Student: The target is an EthD domain-containing protein: MIKVSILYPYRENGHFDVDYYCVTHMPLAAKLFGPSLKGWSVDVGINAGPPGTPPPYVAAGHFLFDSTDDFYKVSKSASEQLMADIPNYTDAGNGTTLISEIRISV
The starting antibody Fv, with its heavy (HC) and light (LC) chains each numbered sequentially: VH: QVQLVQSGAEVKKPGSSVKVSCKASGGTSSHSVISWVRQAPGQGLEYLGYILPEHDLTNYNEKFKGRVTITADKSTSTAYMELSSLRSEDTAVYYCARTEYPSGGPSSPFSVWGQGTMVTVSS VL: DVVMTQSPLSLPVTLGQPASISCRSSQSLLEAYGKSGLNWFQQRPGQSPRRLIYKGSIRASGVPDRFSGSGSGTDFTLKISRVEAEDVGVYYCMQTYQLPYTFGQGTKLEIK

A model of the two together, with the target as the first chain:
């Protein structure tokens, strides 16, 4: 099982609308990815390691797929609409994408 | 100005269903979410769920999952909430409310409310 | 679910005096960049709710500047600097941080 993470860097004076992201953007992504998508989640950054320090990422979206092939099968057709929606919740542009294999989950 | 106009009051028997409509008038946005909220007589407000009509995306409060269905007709700018297997404790005023997503700014949750629809469930 | 607790539940106020309503959440509502998923509504007798404040402190368009929202995280306050006769009604806080959205119990504001 793999995880696709979209990480939005924390930016001084930045903007990120968590409500829009959770209610509109991520559900839209889930619809566009279809049955290949096995789950999704949203994180909001609290702090870096030390309490009270700015988080390195203000927010993150995560998508679960059985394989990278399953993701790439649907991501190309979804990307235009999802990228066009980004200005509706953030001024950061595209996030940083990390595609990882889940080796252990307890 | 956007207004939300709801269907009229209904009296229902236990075990039946009710379908309340919510029509947007005076201008509509494709980037709006319609949410449903109820208020039992003399009580507070309770969230039921939402629809994003642009993409036909729904989410329901798990308390009502299996009994509530929210739909939309984009051609008439109308959302619908259907509650099934009605019980006396479902007697309430049912409201629709709209969330706006302005470009480049924070979301505007529950910015406009309908006038409410009284649903009375009595045997 | 996030539990929202309002106090007081009944608030008699002398006309022209300030009023303050507290709302506490069972978990932090802090969103990105210092905004909070906390909103305030007014419901006048026999009317639909009307939004006053959203995202913790943003006053909605057309809402008089005597209404203000403050607080962050778990503790929030709605203030009315000078209560007017038209302010009679029930005030609700609502969190839009986590589904399902939840409301406080309401605070009934009355003129003494």
């Amino acid at each position: 099982m793999i995880k696709v993470s979209i990480l939005y860097p924390y930016r001084e004076n930045g903007h990120f609308d968590v409500d829009y992201y959770c209610v509109t953007h991520m559900p839209l992504a889930a619809k566009l990815f279809g049955p290949s998508l096995k789950g999704w989640s949203v994180d909001v950054g609290i702090n870096a390691g030390p309490p009270g320090t700015p988080p390195p990422y203000v927010a993150a979206g995560h998508f679960l797929f059985d394989s990278t092939d399953d993701f790439y099968k649907v991501s190309k057709s979804a990307s235009e609409q999802l990228m066009a929606d980004i200005p509706n919740y953030t001024d950061a542009g595209n996030g940083t994408t990390l595609i990882s294999e889940i080796r252990i989950s307890v | 100005q956007v207004q939300l106009v709801q269907s009229g009051a209904e009296v229902k028997k236990p075990g039946s269903s009710v379908k309340v409509s919510c029509k947007a008038s005076g201008g509509t946005s494709s980037h709006s979410v319609i949410s449903w909220v109820r208020q039992a007589p003399g009580q507070g407000l309770e969230y039921l769920g939402y629809i994003l009509p642009e993409h036909d995306l729904t989410n329901y409060n798990e308390k009502f999952k299996g009994r509530v269905t929210i739909t939309a007709d984009k051609s008439t700018s109308t959302a619908y909430m259907e509650l099934s297997s009605l019980r006396s404790e479902d007697t309430a005023v049912y409201y629709c409310a709209r969330t706006e997503y302005p470009s480049g700014g924070p979301s505007s949750p529950f910015s406009v409310w309908g006038q409410g629809t009284m649903v009375t469930v009595s045997s | 679910d996030v539990v929202m607790t309002q106090s007081p539940l009944s608030l008699p106020v002398t006309l022209g005096q300030p009023a303050s309503i507290s709302c506490r959440s069972s978990q932090s509502l802090l969103e990105a960049y210092g905004k909070s998923g906390l909103n305030w509504f007014q419901q006048r007798p026999g009317q639909s709710p009307r939004r006053l404040i959203y995202k913790g402190s943003i006053r909605a368009s057309g809402v008089p500047d005597r209404f203000s929202g403050s607080g962050s995280g778990t503790d929030f306050t709605l203030k009315i600097s000078r209560v007017e006769a038209e302010d009679v009604g029930v005030y609700y806080c609502m969190q839009t941080y986590q589904l399902p959205y939840t409301f406080g119990q309401g605070t009934k504001l009355e003129i003494k």
All structures and outcomes here are computed predictions, not measurements.

The first candidate is HC Tyr50Trp + LC Tyr33Phe. HC Tyr50 touches target Val23 and hydrogen-bonds to its backbone; LC Tyr33 nestles against target Tyr10, Gly14, His15, Phe16 and Val58 and bonds to Arg11's backbone. Can I order it without worrying about losing binding?

Tutor: No, predicted binding drops sharply, and no reliable pose emerges. Both hydroxyls vanish, which may matter, but neither mutation can be singled out.

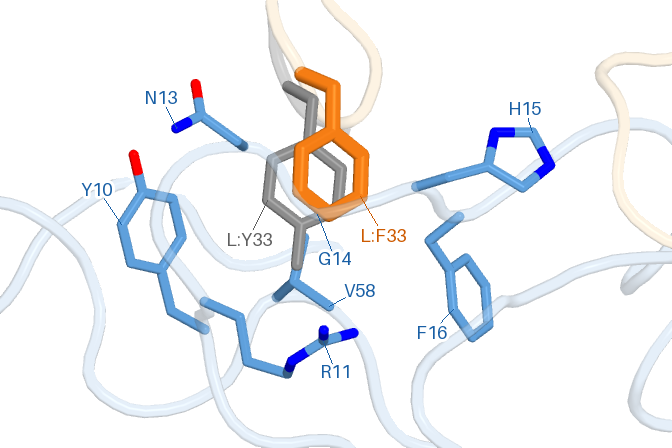
LC Tyr33Phe laid onto the earlier pose near target Tyr10, Arg11 and Phe16, with the old side chain gray, the new orange and target residues blue. Dashes in these pictures mark polar contacts in a single prediction; the description keeps to bonds found in a majority of the models.

Student: HC Leu57 rests against target Pro27, Leu28 and Lys31. Will the target be bound less tightly after Leu57Asn?

Tutor: Yes, less tightly, the predictions say. The pose is uncertain, but a polar amide probably suits this largely nonpolar helical patch poorly.

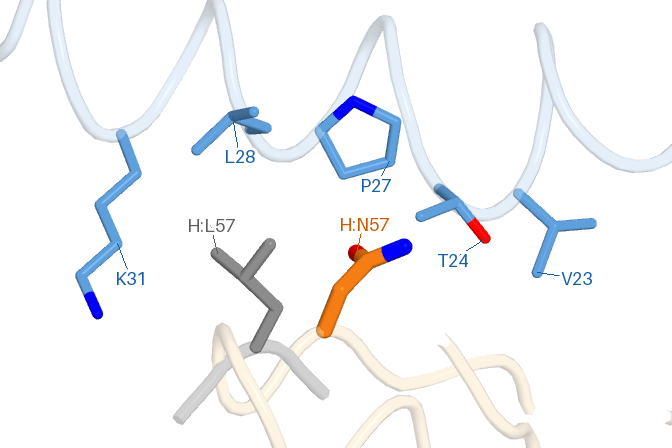
HC Leu57Asn beside target Pro27, Leu28 and Lys31.

Student: HC His55 touches target Leu28, and its backbone hydrogen-bonds to Lys31. Is binding diminished with His55Tyr?

Tutor: No, predicted binding is enhanced, making this the best design so far. Tyrosine keeps both contacts, adds packing against target Thr24 and Asp85, and hydrogen-bonds to Asp85, probably thanks to its longer reach. Nearby, HC Asp56 gains a salt bridge to target Lys31.

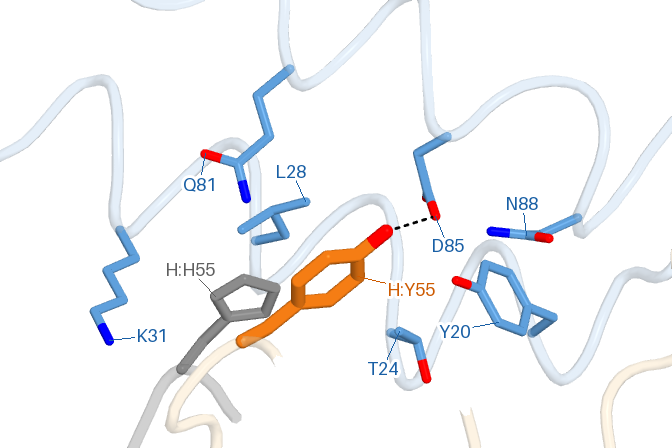
HC His55Tyr with target Thr24, Leu28, Lys31 and Asp85.

Student: LC Tyr33 still sits among target Tyr10, Gly14, His15, Phe16 and Val58. Does Tyr33His improve binding, or is it a liability?

Tutor: It's a predicted liability. Histidine touches target Tyr10 and Glu12 and bonds to the Arg11 and Gly14 backbones, but loses His15, Phe16 and Val58. The smaller, more polar ring probably fills the site less well.

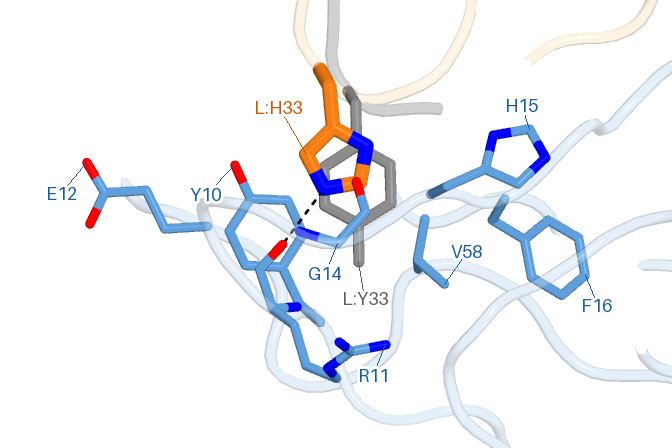
LC Tyr33His among target Tyr10, Arg11, Gly14 and Phe16.

Student: LC Gly34 has no lasting target contact. Which direction does binding move with Gly34Asp?

Tutor: Predicted binding stays about flat, so glycine remains. Aspartate doesn't engage the target either, which is presumably why.

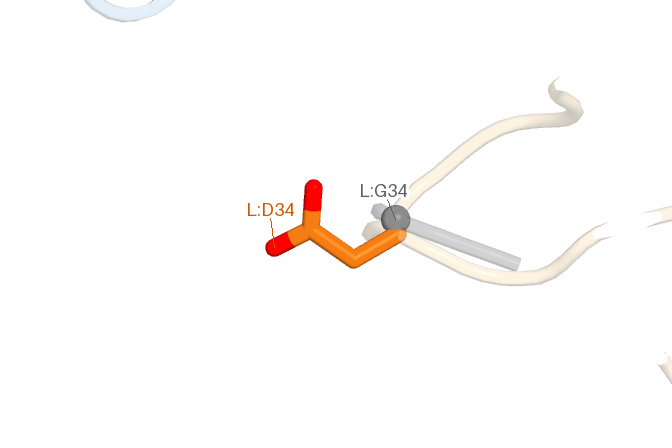
LC Gly34Asp, with no target residue close enough to draw.

Student: LC Arg59 also lacks a steady target partner. Can I safely order Arg59Leu?

Tutor: Yes, binding is expected to hold roughly steady. Leucine finds no partner either, suggesting this position lies outside the interface. Arginine stays.

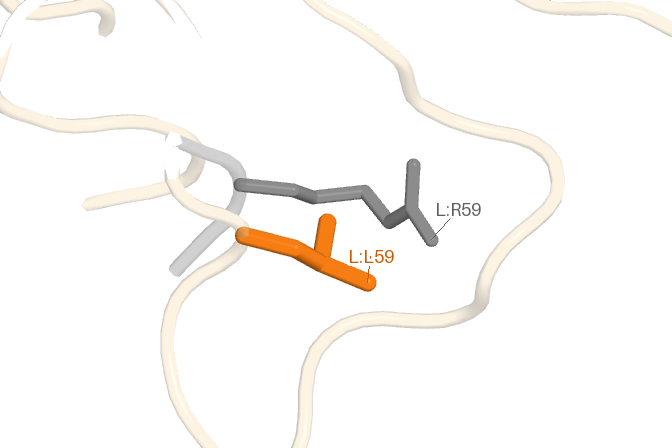
LC Arg59Leu, with no target residue within drawing range.

Student: LC Thr96 only grazes target Asp19, while LC Tyr33 occupies its site by target Tyr10 and Phe16. Will binding be looser after LC Tyr33Asn + Thr96Arg?

Tutor: Yes, it is modelled as looser. Arginine forms a salt bridge with target Asp19, but asparagine holds no steady contact, and LC Lys55 loses its bridge to target Asp17. Losing the ring may outweigh the new charge pair, though the two effects aren't separated.

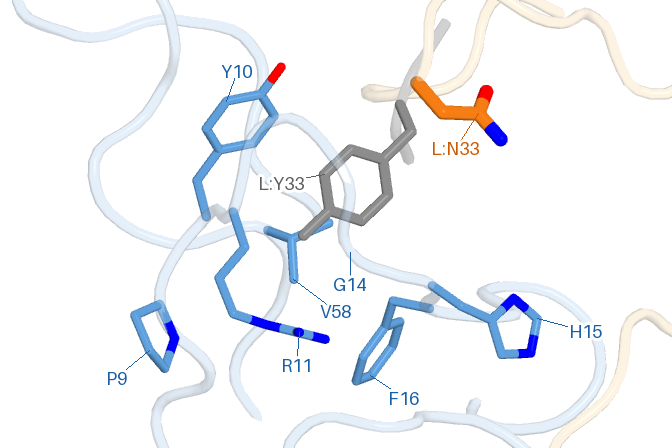
LC Tyr33Asn near target Tyr10, Phe16 and Val58.

Student: LC Glu31 lies against target Val18. Is binding diminished in the Glu31His variant?

Tutor: Yes, predicted binding is greatly diminished. No dependable pose results, and the old contact alone doesn't explain so large a loss.

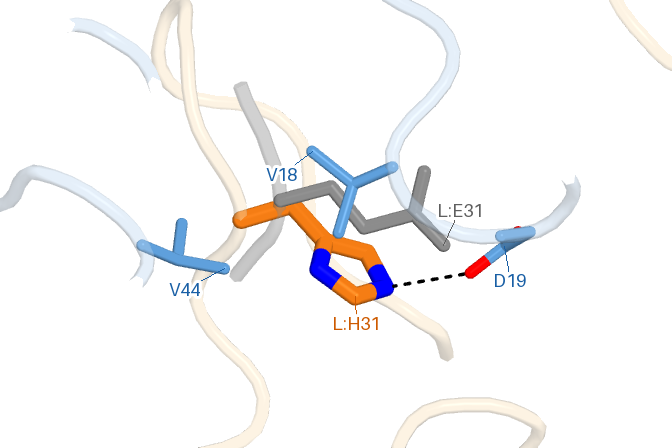
LC Glu31His near target Val18, Asp19 and Val44.

Student: HC Leu57 now touches target Thr24 and Pro27. Is Leu57Thr an improvement or a liability?

Tutor: A severe predicted liability, leaving the pose unsettled. Together with the asparagine result, this suggests the patch needs leucine's nonpolar bulk.

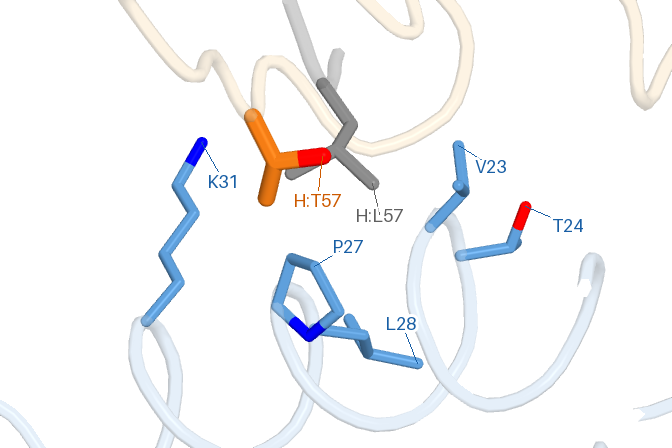
HC Leu57Thr beside target Thr24, Pro27 and Leu28.

Student: HC Tyr101 leans on target Tyr20, and HC Ser103 brushes target Pro87. Which way does binding move with HC Tyr101Phe + Ser103Lys?

Tutor: Upward in the predictions, so both join Tyr55 in the best design so far. Phenylalanine contacts target Asp19, Tyr20 and Val23, while lysine only skims Pro87 and Asn88. The ring may settle closer without its hydroxyl, and lysine may suit the acidic surroundings, but the credit belongs to the pair.

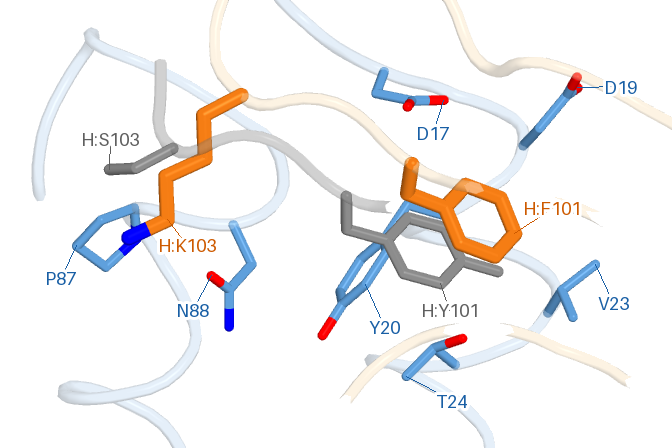
HC Tyr101Phe + Ser103Lys with target Asp19, Tyr20, Val23 and Pro87.

Student: HC Leu52 presses against target Thr24. Can I order Leu52Asp without risking binding?

Tutor: Yes, binding is predicted to improve, and the mutation is carried forward. Aspartate hydrogen-bonds to target Thr24, plausibly matching that polar residue better than leucine does. The gain comes despite HC Asp56 losing its salt bridge to target Lys31.

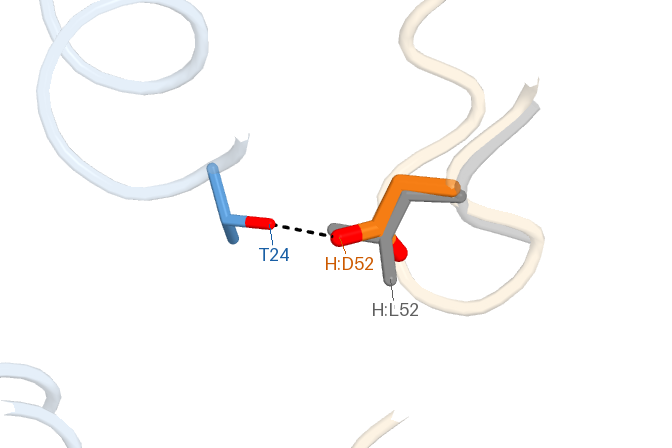
HC Leu52Asp beside target Thr24.

Student: HC His31 touches target Tyr20, and HC Phe101 covers target Asp19, Tyr20 and Val23. Will the target be held less tightly after HC His31Val + Phe101Leu?

Tutor: Yes, far less tightly, by prediction. Leucine keeps phenylalanine's partners, but valine makes no steady contact. Target Tyr20 may prefer aromatic neighbors, though either mutation could be responsible.

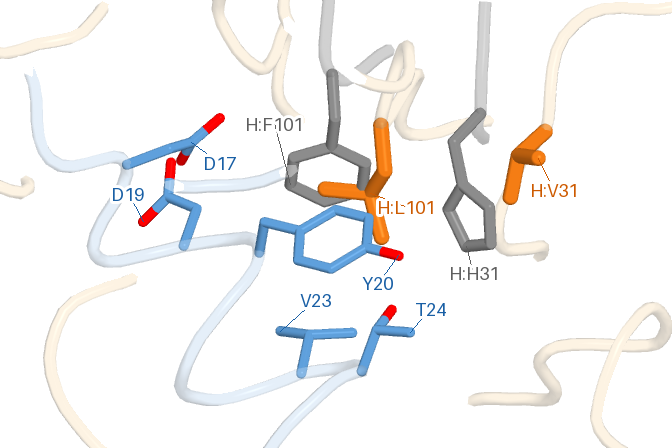
HC His31Val + Phe101Leu around target Asp19, Tyr20 and Val23.

Student: HC Tyr55 touches target Thr24 and Leu28 and hydrogen-bonds to Lys31 and Asp85. Does Tyr55Ile diminish binding?

Tutor: Yes, computed binding falls steeply. Isoleucine keeps those contacts except the bond to target Asp85. Histidine also lacks that bond, suggesting tyrosine's far-reaching hydroxyl matters.

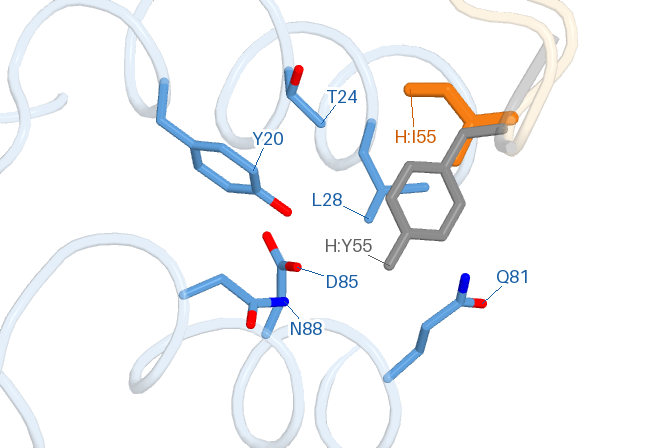
HC Tyr55Ile with target Thr24, Leu28 and Asp85.

Student: LC Tyr101 hydrogen-bonds to target Asp19 in the starting design but now just grazes Val23. Does LC Tyr101Glu help, or is it a liability?

Tutor: It's a liability in the predictions. Glutamate makes no lasting contact. So small a contact change explains little, though repulsion from target Asp19 is possible.

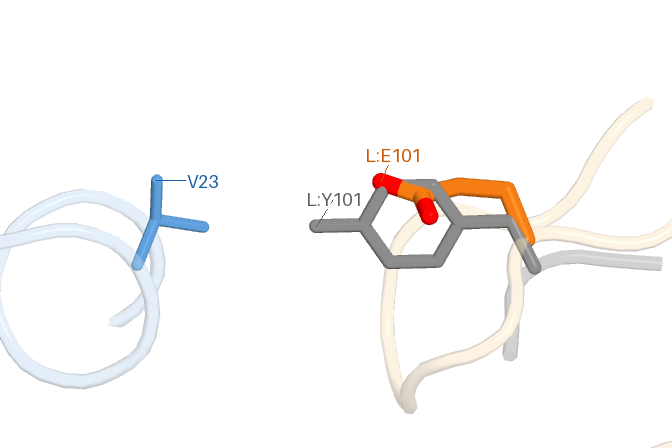
LC Tyr101Glu near target Val23.

Student: Which design comes out best overall?

Tutor: The one carrying HC Leu52Asp + His55Tyr + Tyr101Phe + Ser103Lys, predicted to bind far better than the start, with a confidently modelled interface: VH: QVQLVQSGAEVKKPGSSVKVSCKASGGTSSHSVISWVRQAPGQGLEYLGYIDPEYDLTNYNEKFKGRVTITADKSTSTAYMELSSLRSEDTAVYYCARTEFPKGGPSSPFSVWGQGTMVTVSS VL: DVVMTQSPLSLPVTLGQPASISCRSSQSLLEAYGKSGLNWFQQRPGQSPRRLIYKGSIRASGVPDRFSGSGSGTDFTLKISRVEAEDVGVYYCMQTYQLPYTFGQGTKLEIK

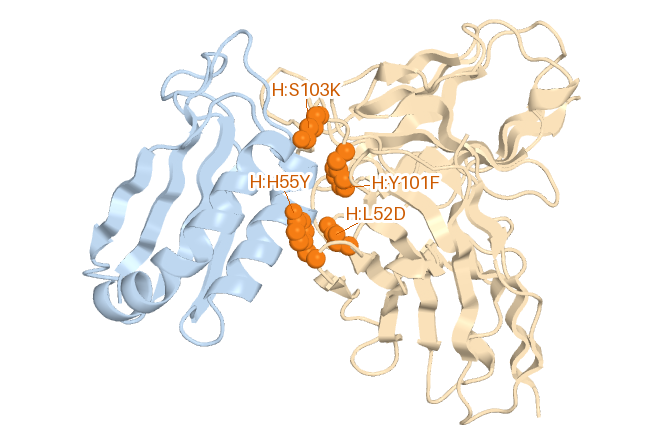
The whole final complex, with the target pale blue, the binder pale orange and side chains that differ from the start as orange spheres.

Student: What does this target want from a binder?

Tutor: Along the target helix spanning Asp19 to Lys31, the predictions favor a mix of packing and hydrogen bonds. That means nonpolar HC Leu57 against target Pro27, HC Asp52 bonding to target Thr24, and HC Tyr55 reaching across to target Asp85. They also favor HC Phe101, introduced alongside Lys103, with HC His31 by target Tyr20, and they retain HC Tyr50 at target Val23.

On the light chain, they favor Tyr33's large ring by target Tyr10 and Val58, and keeping LC Glu31 and Tyr101; LC Lys55 pairs with target Asp19. They disfavor small polar residues at HC 57, shorter side chains at HC 55 or LC 33, histidine at LC 31 and glutamate at LC 101.